A phenylalanine on a helix sits at the center of this site on the DUF952 domain-containing protein from the Terrabacteria group, and every CDR of the starting nanobody touches it. All structures and changes in binding described here come from a computer model that assesses predicted interfaces, and none is measured.

Target sequence: MKILHICAKDDWQQATARGEYLADSLENEGFIHCSRSEQVEKVANSFYVGLPGLVLLHIDADRLTAEVKWEAADGDEFPHIYGPINLDAVVEIEEFEPGEDGLFKYPS

Starting nanobody: QVQLQESGGGLVQAGGSLRLSCAASGNINSSWAMGWYRQAPGKEREFVAGILSSRTSYADSVKGRFTISRDNAKNTVYLQMNSLKPEDTAVYYCAAITESNLGGYWGQGTQVTVSS

Predicted structure:
């Protein structure tokens, strides 16, 4: 099953050098925020308005060493990864840039 | 539940500066997206500046003139506005966005008027 994570390209590059991906939310909230493809556009336009230099990490949840929990938020359910992301769980890296108006488009 | 209160708006001549403040009633988490939006009469609300963790973003029309910052100890977000132009005249709103509320918590707004 595939889930998606929005992050800065530089943070992904640091993760490849370190050997695992760590997000600030792991320390601050205890998990890494992820999305289904249908949720990405709304999350991006809520959290990431106008931020360039982002990527989408395509994650095969079956390859994760950390636990994935689907938890209620904003009237929906979102996948949360309770630990670092092992790099071999990331199966695709997609560049993800806002338009001129600062808004993202992500067709599902 | 979070309530946001903007302050620091007013009337200023073009080329002048203002600093807007947004005080939160509860503790704001550094992983929340905080931002400033503005709405001029007869126009749609538009993004001005945002801060998420240590990363900031700005609308092209304000880059180099406006600076967003956050003081977590004071539960306050700021917008320093320099080199103000008449086009910056609007009601400025503070917003806090969390995964549990993607529509966001919004303040009531503060008027900024820039005279030529």

Numbering is sequential along each chain and follows no antibody scheme. Each variant is made from the best design so far, called the parent, and compared with it.

The first variant is L52D/R55K, in CDR2. The binder's Leu52 rests against that central residue, target Phe47, and its neighbor Tyr48, while binder Arg55 lies on target Ala8 and forms a salt bridge with Asp11. The pair is expected to hurt badly. No reliable binding geometry emerges. Burying a carboxylate against aromatic rings is probably costly, and lysine may not match arginine's reach, but the effects cannot be separated.

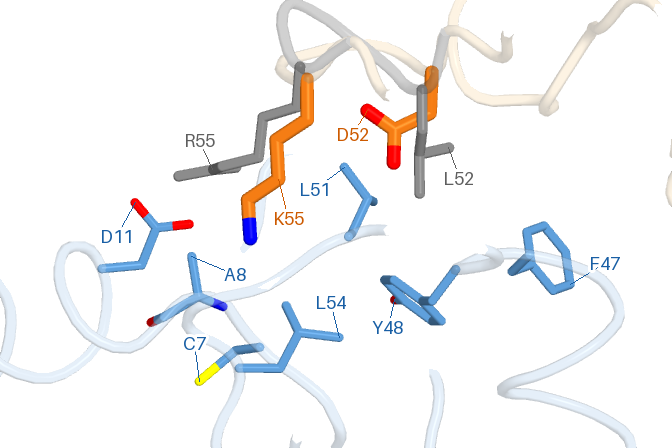
L52D/R55K is overlaid on the parent's pose near target Asp11, Phe47 and Tyr48, with old side chains gray, new ones orange and target residues blue. Dashes in these pictures mark polar contacts in a single prediction; some don't hold up in repeat predictions, and the text doesn't count them.

R55L/L102K changes the same arginine along with Leu102 in CDR3, which contacts target Lys42, Ser46, Phe47 and Asp74 and hydrogen bonds through its backbone to Ser46 and Asp74. These swaps are also expected to hurt severely, and the model cannot place the variant with confidence. Leucine at 55 cannot form a salt bridge, and lysine at 102 would bring a positive charge near target Lys42. Either could contribute.

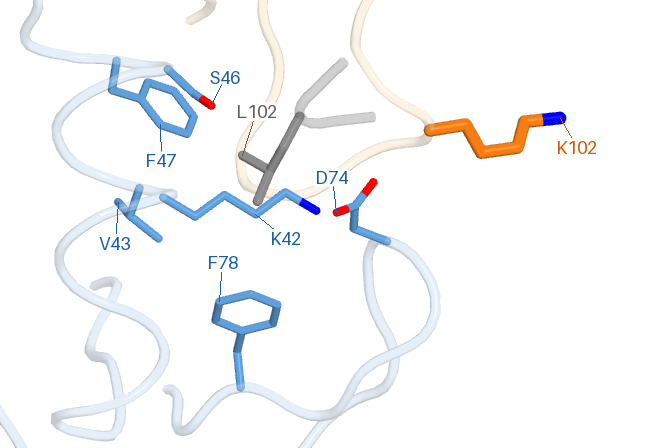
L102K is overlaid on the parent's pose among target Lys42, Ser46, Phe47 and Asp74.

N101E alters a CDR3 asparagine that only grazes target Asp74. This swap alone is expected to hurt a great deal. There is no dependable structure to inspect, but repulsion between the new glutamate and Asp74 is plausible. A residue that makes little contact can still be close enough for its charge to matter.

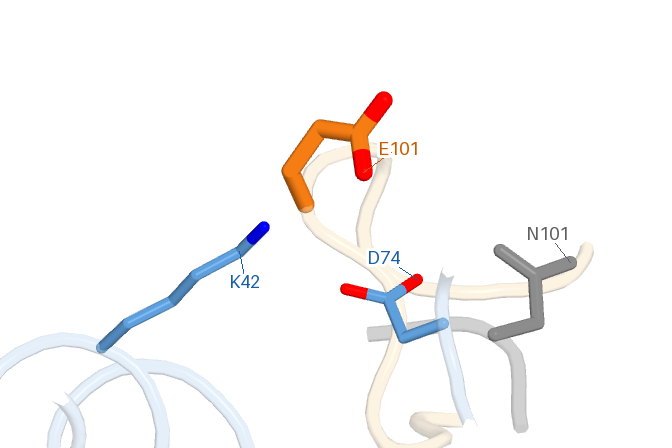
N101E is superimposed on the parent's pose beside target Lys42 and Asp74.

G103Y puts a large ring on a CDR3 glycine that also just brushes target Asp74. It is expected to hurt, and the variant's placement is uncertain. The loop may need glycine's flexibility here, or may lack room for tyrosine.

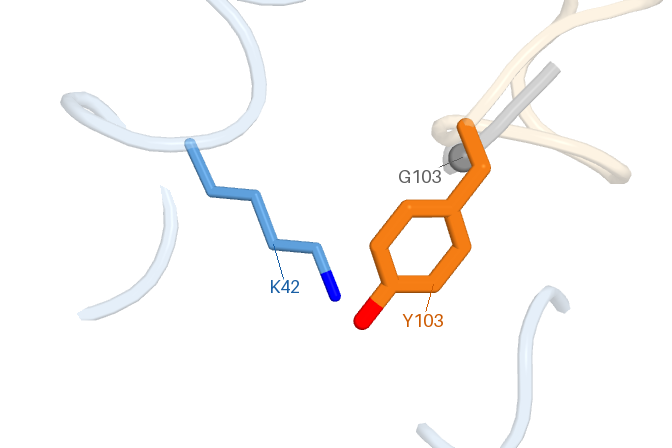
G103Y is shown with target Lys42.

R55V/L102E replaces the arginine paired with target Asp11 and the leucine lying between the target's helix and Asp74. The combination is expected to hurt greatly. No trustworthy complex results, so the explanation is an inference: valine gives up the charge pair, while glutamate puts an acid near target Asp74 and removes a nonpolar partner for target Phe47.

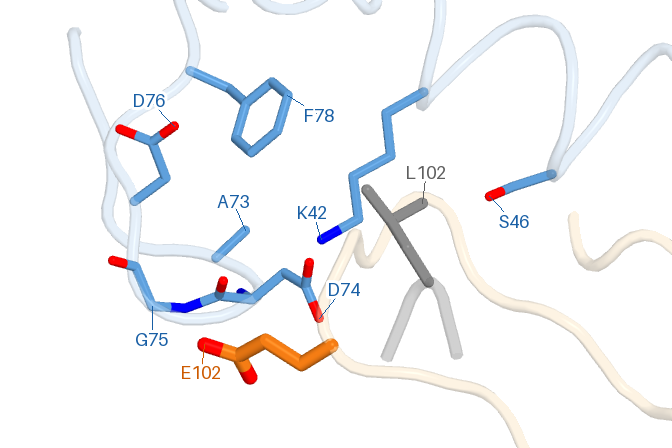
L102E is overlaid on the parent's pose near target Lys42, Ser46, Asp74 and Asp76.

S57I/L102F keeps binder position 102 hydrophobic against the helix but enlarges it. It also replaces Ser57 in CDR2, which hydrogen bonds to the backbone of target Val49 and lies against Gly50 and Leu51. Together the swaps are expected to hurt sharply, leaving no well-defined pose. Both add bulk, so crowding at either site is possible, and isoleucine also lacks serine's hydroxyl.

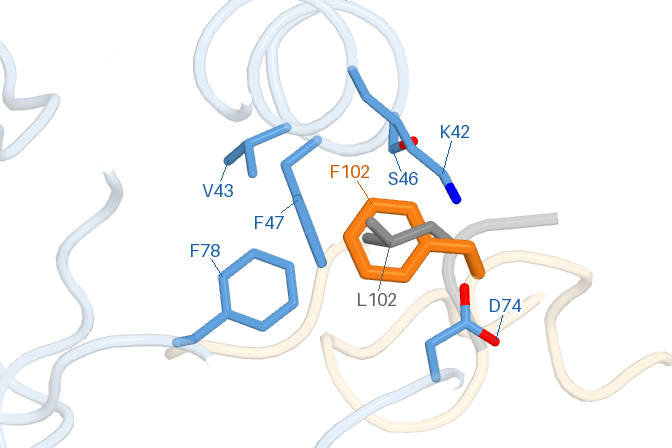
L102F is shown among target Lys42, Val43, Phe47 and Phe78.

S57P/L102F combines the same phenylalanine with proline in place of the serine bonded to target Val49. Again the pair is expected to hurt badly, and the binding mode is unresolved. The shared phenylalanine is a natural suspect, but it is never tested alone, and proline could distort CDR2 by itself.

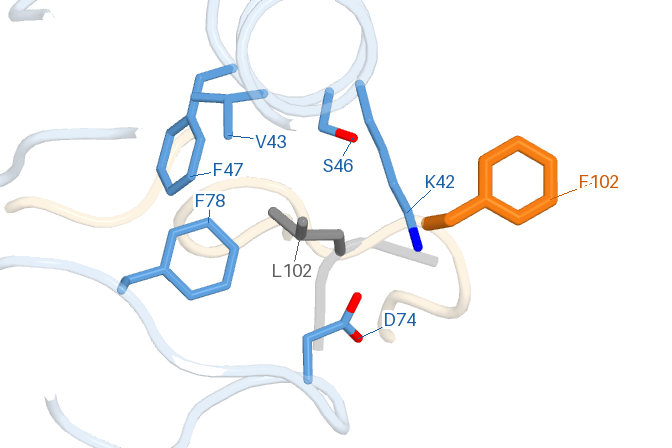
L102F is superimposed on the parent's pose near target Val43, Ser46, Phe47 and Asp74.

In W32Y/E99P, the CDR1 tryptophan has no consistent contact with the target. Glu99 in CDR3 hydrogen bonds to target His33 and His80 and sits against His33, Phe47, Ala73 and Phe78. This variant is expected to hurt, so the starting design remains the parent. Its contacts cannot be read reliably, but proline cannot make glutamate's hydrogen bonds and may bend CDR3 unfavorably.

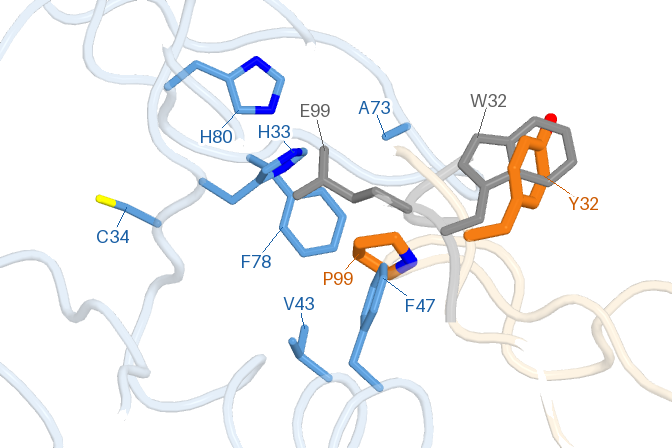
W32Y/E99P is overlaid on the parent's pose with target His33, Phe47, Phe78 and His80.

T56Y/S100L enlarges two lightly engaged residues: Thr56 in CDR2 skims target Leu51, and Ser100 in CDR3 skims target Ala73 and Asp74. The pair is expected to help, and both swaps are carried forward. Leu100 now packs against Ala73, while Tyr56 still hardly reaches Leu51. Elsewhere, binder Ser31 moves its hydrogen bond from target Glu29 to Asn28. The added nonpolar contact in CDR3 is a plausible reason for the gain, though neither swap is isolated.

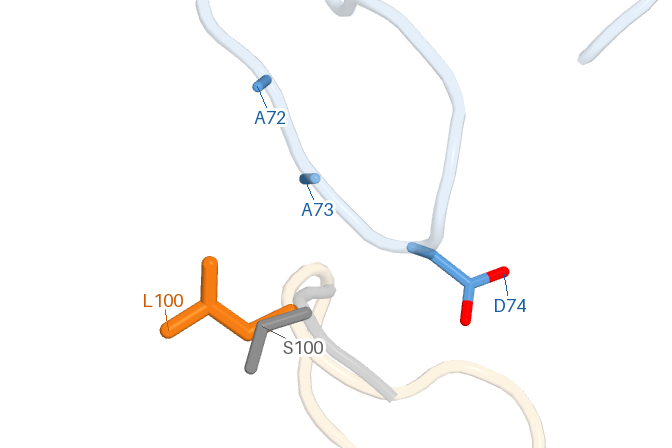
S100L is shown beside target Ala72, Ala73 and Asp74.

S57G/E99P removes the serine hydroxyl that bonds to target Val49 and the glutamate that bonds to target His33 and His80. Against the new parent, it is expected to hurt. Gly57 only brushes target Gly50 and Leu51, and Pro99 touches His33 and Phe47 with no hydrogen bonds. Packing shifts elsewhere, and binder Ser30 and Ser31 lose their bonds to target Asn28. Lost polar contacts or proline's constraint on the loop could be responsible.

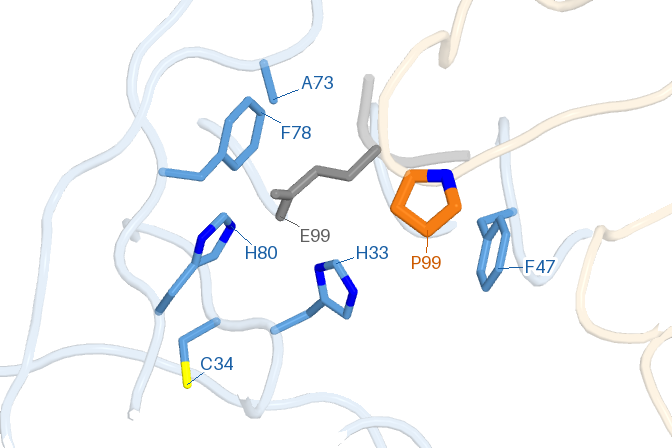
E99P is shown with target His33, Phe47, Phe78 and His80.

A33S adds a hydroxyl to the CDR1 alanine that rests on target Phe47. The swap is expected to help and joins the parent. Ser33 keeps the packing and adds a hydrogen bond to the backbone of Phe47, probably the source of the gain, since it finds a polar partner with little added volume. Binder Leu52 and Glu99 also gain contact with that phenylalanine, and Leu100 with target His33. In exchange, hydrogen bonds disappear from binder Ser30, Ser53 and Glu99 to target Asn28, Asp24 and His33, respectively.

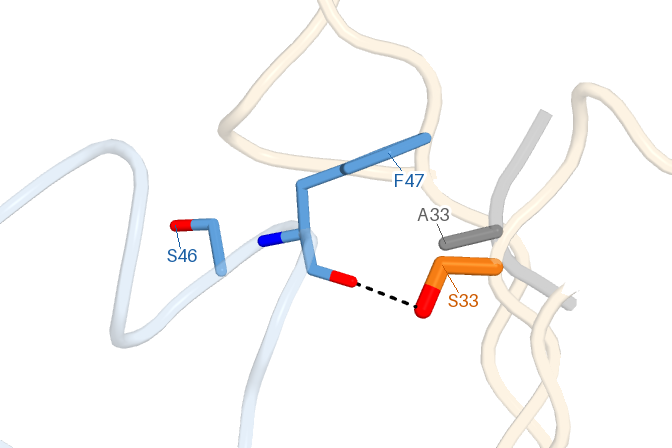
A33S is shown against target Ser46 and Phe47.

L52I moves the branch point of the CDR2 leucine, which now contacts target Phe47, Tyr48 and Leu51. Conservative as it is, the change is expected to hurt. Ile52 keeps the aromatic contacts but no longer reaches Leu51. Binder Glu99, Leu100 and Leu102 each lose some packing, although Ser31 and Glu99 regain hydrogen bonds and Arg55 picks up target Leu51. The patch seems to select for leucine's shape as well as its hydrophobicity.

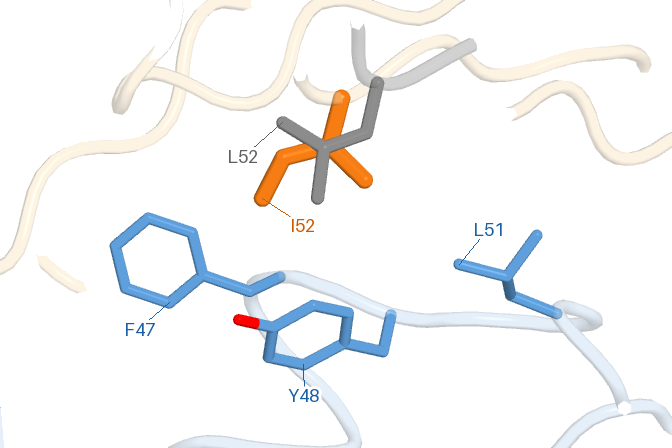
L52I is shown with target Phe47, Tyr48 and Leu51.

L100Y replaces the CDR3 leucine that lies on target His33 and shares a backbone hydrogen bond with Asp74. Tyrosine here is expected to hurt, so leucine stays. Tyr100 keeps both interactions, and adds packing against target Phe31 and a hydrogen bond to Glu29. The contacts do not explain the result, a reminder that additional interactions need not improve a design.

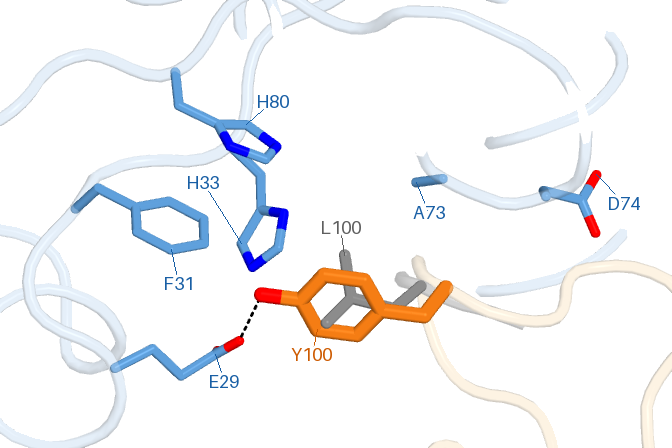
L100Y is shown among target Glu29, Phe31, His33 and Asp74.

S33V changes the CDR1 serine that touches target Phe47 and bonds to its backbone. Valine is expected to hurt severely. It still contacts the phenylalanine but cannot make the side-chain hydrogen bond. Binder Leu52, Ser57 and Glu99 lose packing, and hydrogen bonds recovered by Ser30, Ser31 and Ser53 do not compensate. Alanine also lacks a hydroxyl yet trails serine by less, which suggests that valine's branched bulk is an additional problem.

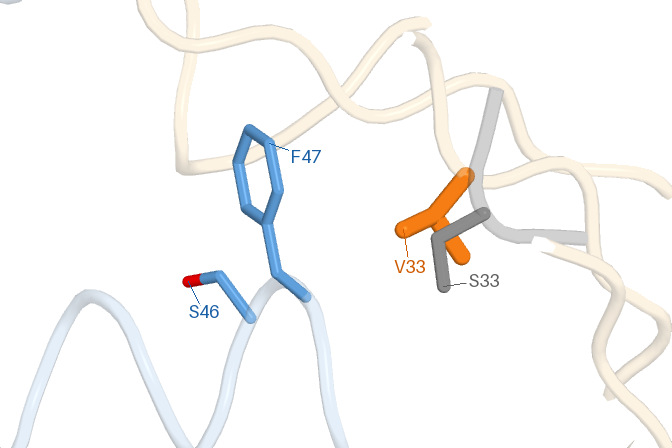
S33V is shown beside target Ser46 and Phe47.

R55K/S57E acts on CDR2, where in this parent Arg55 lies on target Ala8 and bonds to the backbone of Pro52, and Ser57 bonds to target Val49 beside Gly50 and Leu51. The swaps are expected to hurt greatly and are dropped. No credible pose is available. Lysine may fail to replace arginine's broad hydrogen-bonding group, and glutamate may be too long and too charged for this uncharged loop.

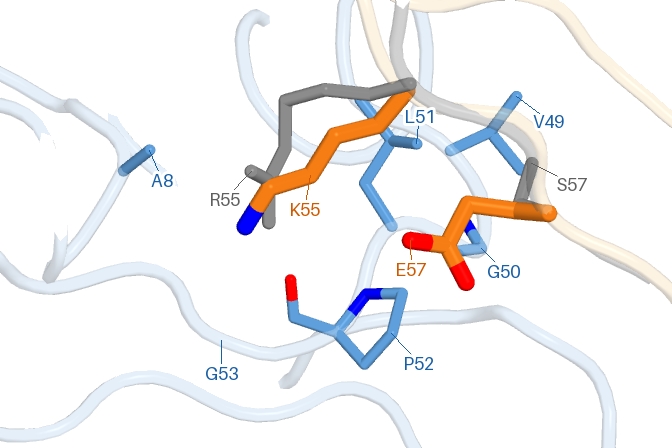
R55K/S57E is overlaid on the parent's pose near target Ala8, Val49, Gly50, Leu51 and Pro52.

S53R/E99L changes a CDR2 serine that scarcely reaches target Asp24, together with Glu99, which now touches target His33 and Phe47 without its earlier hydrogen bonds. This pair is expected to help and becomes part of the parent. Arg53 lies against Asp24 and forms a salt bridge, and Leu99 retains contact with His33 and Phe47, though binder Leu100 loses its backbone bond to target Asp74. Either swap could account for the gain: arginine reaches a complementary charge, and leucine covers the rings without burying an unpaired carboxylate.

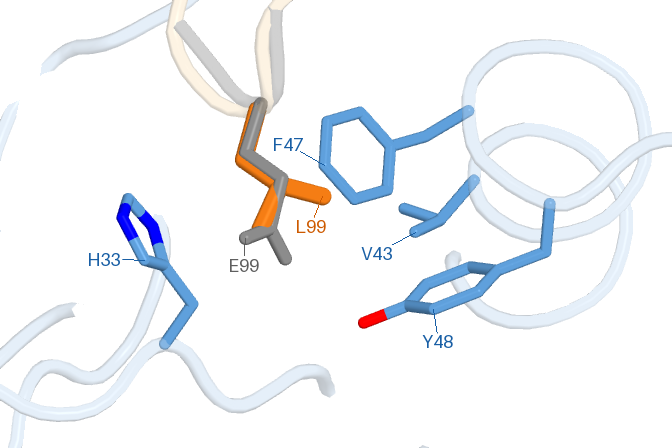
E99L is shown with target His33, Val43, Phe47 and Tyr48.

W32Y/S57G combines two swaps that each appeared earlier with E99P. Binder Trp32 now grazes target Phe47, and Ser57 still bonds to target Val49 and rests on Gly50 and Leu51. The combination is expected to help, and it is kept. Tyr32 and Gly57 make only glancing contacts, and the gains appear elsewhere. Binder Ser30 bonds to target Asn28, the binder's own framework Phe47 reaches target Gly102, and framework Asp60 forms a backbone hydrogen bond with target Glu100. Smaller side chains may let the nanobody settle closer. The result also points to proline as the likely liability in those earlier pairs, although their parents differ from this one.

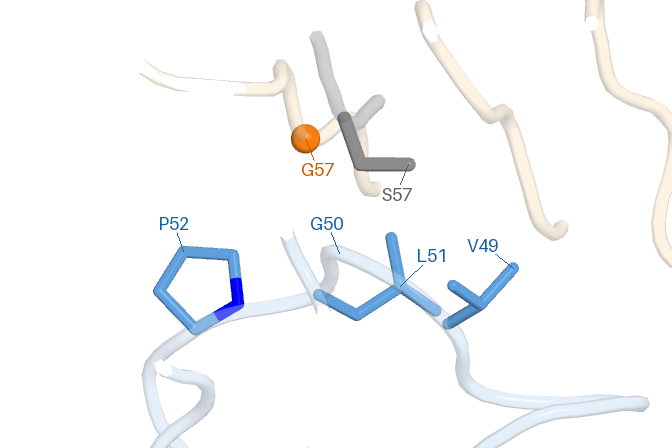
S57G is shown beside target Val49, Gly50, Leu51 and Pro52.

That variant is the best overall. It carries W32Y/A33S/S53R/T56Y/S57G/E99L/S100L, has a confidently modelled interface, and is predicted to bind far better than the starting nanobody.

Final sequence: QVQLQESGGGLVQAGGSLRLSCAASGNINSSYSMGWYRQAPGKEREFVAGILRSRYGYADSVKGRFTISRDNAKNTVYLQMNSLKPEDTAVYYCAAITLLNLGGYWGQGTQVTVSS

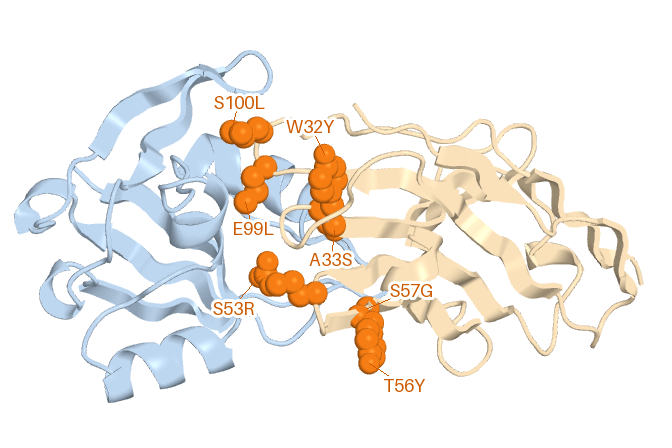
The whole final complex is shown with the target pale blue, the binder pale orange and the side chains that differ from the start as orange spheres.

The predictions favor a binder that surrounds target Phe47 and nearby His33 with closely fitting aliphatic side chains. Binder Leu52, Ile97, Leu99 and Leu100 do this, while Leu102 lies along the target's helix and bonds through its backbone to Asp74. Within that nonpolar patch, binder position 33 does best as serine, small and able to bond to the target's backbone. At the edge, the favored design pairs Arg53 and Arg55 with target Asp24 and Asp11. It also keeps position 57 small, with the framework meeting the target's loops around Val49 and Glu100.

The predictions argue most directly against valine at binder position 33, isoleucine at 52, tyrosine at 100 or 103, and glutamate at 101, each of which is expected to hurt on its own. With less certainty, because the evidence comes from paired swaps, they also disfavor aspartate at 52, replacing Arg55, anything larger than serine at 57, proline at 99, and a charged or aromatic residue at 102.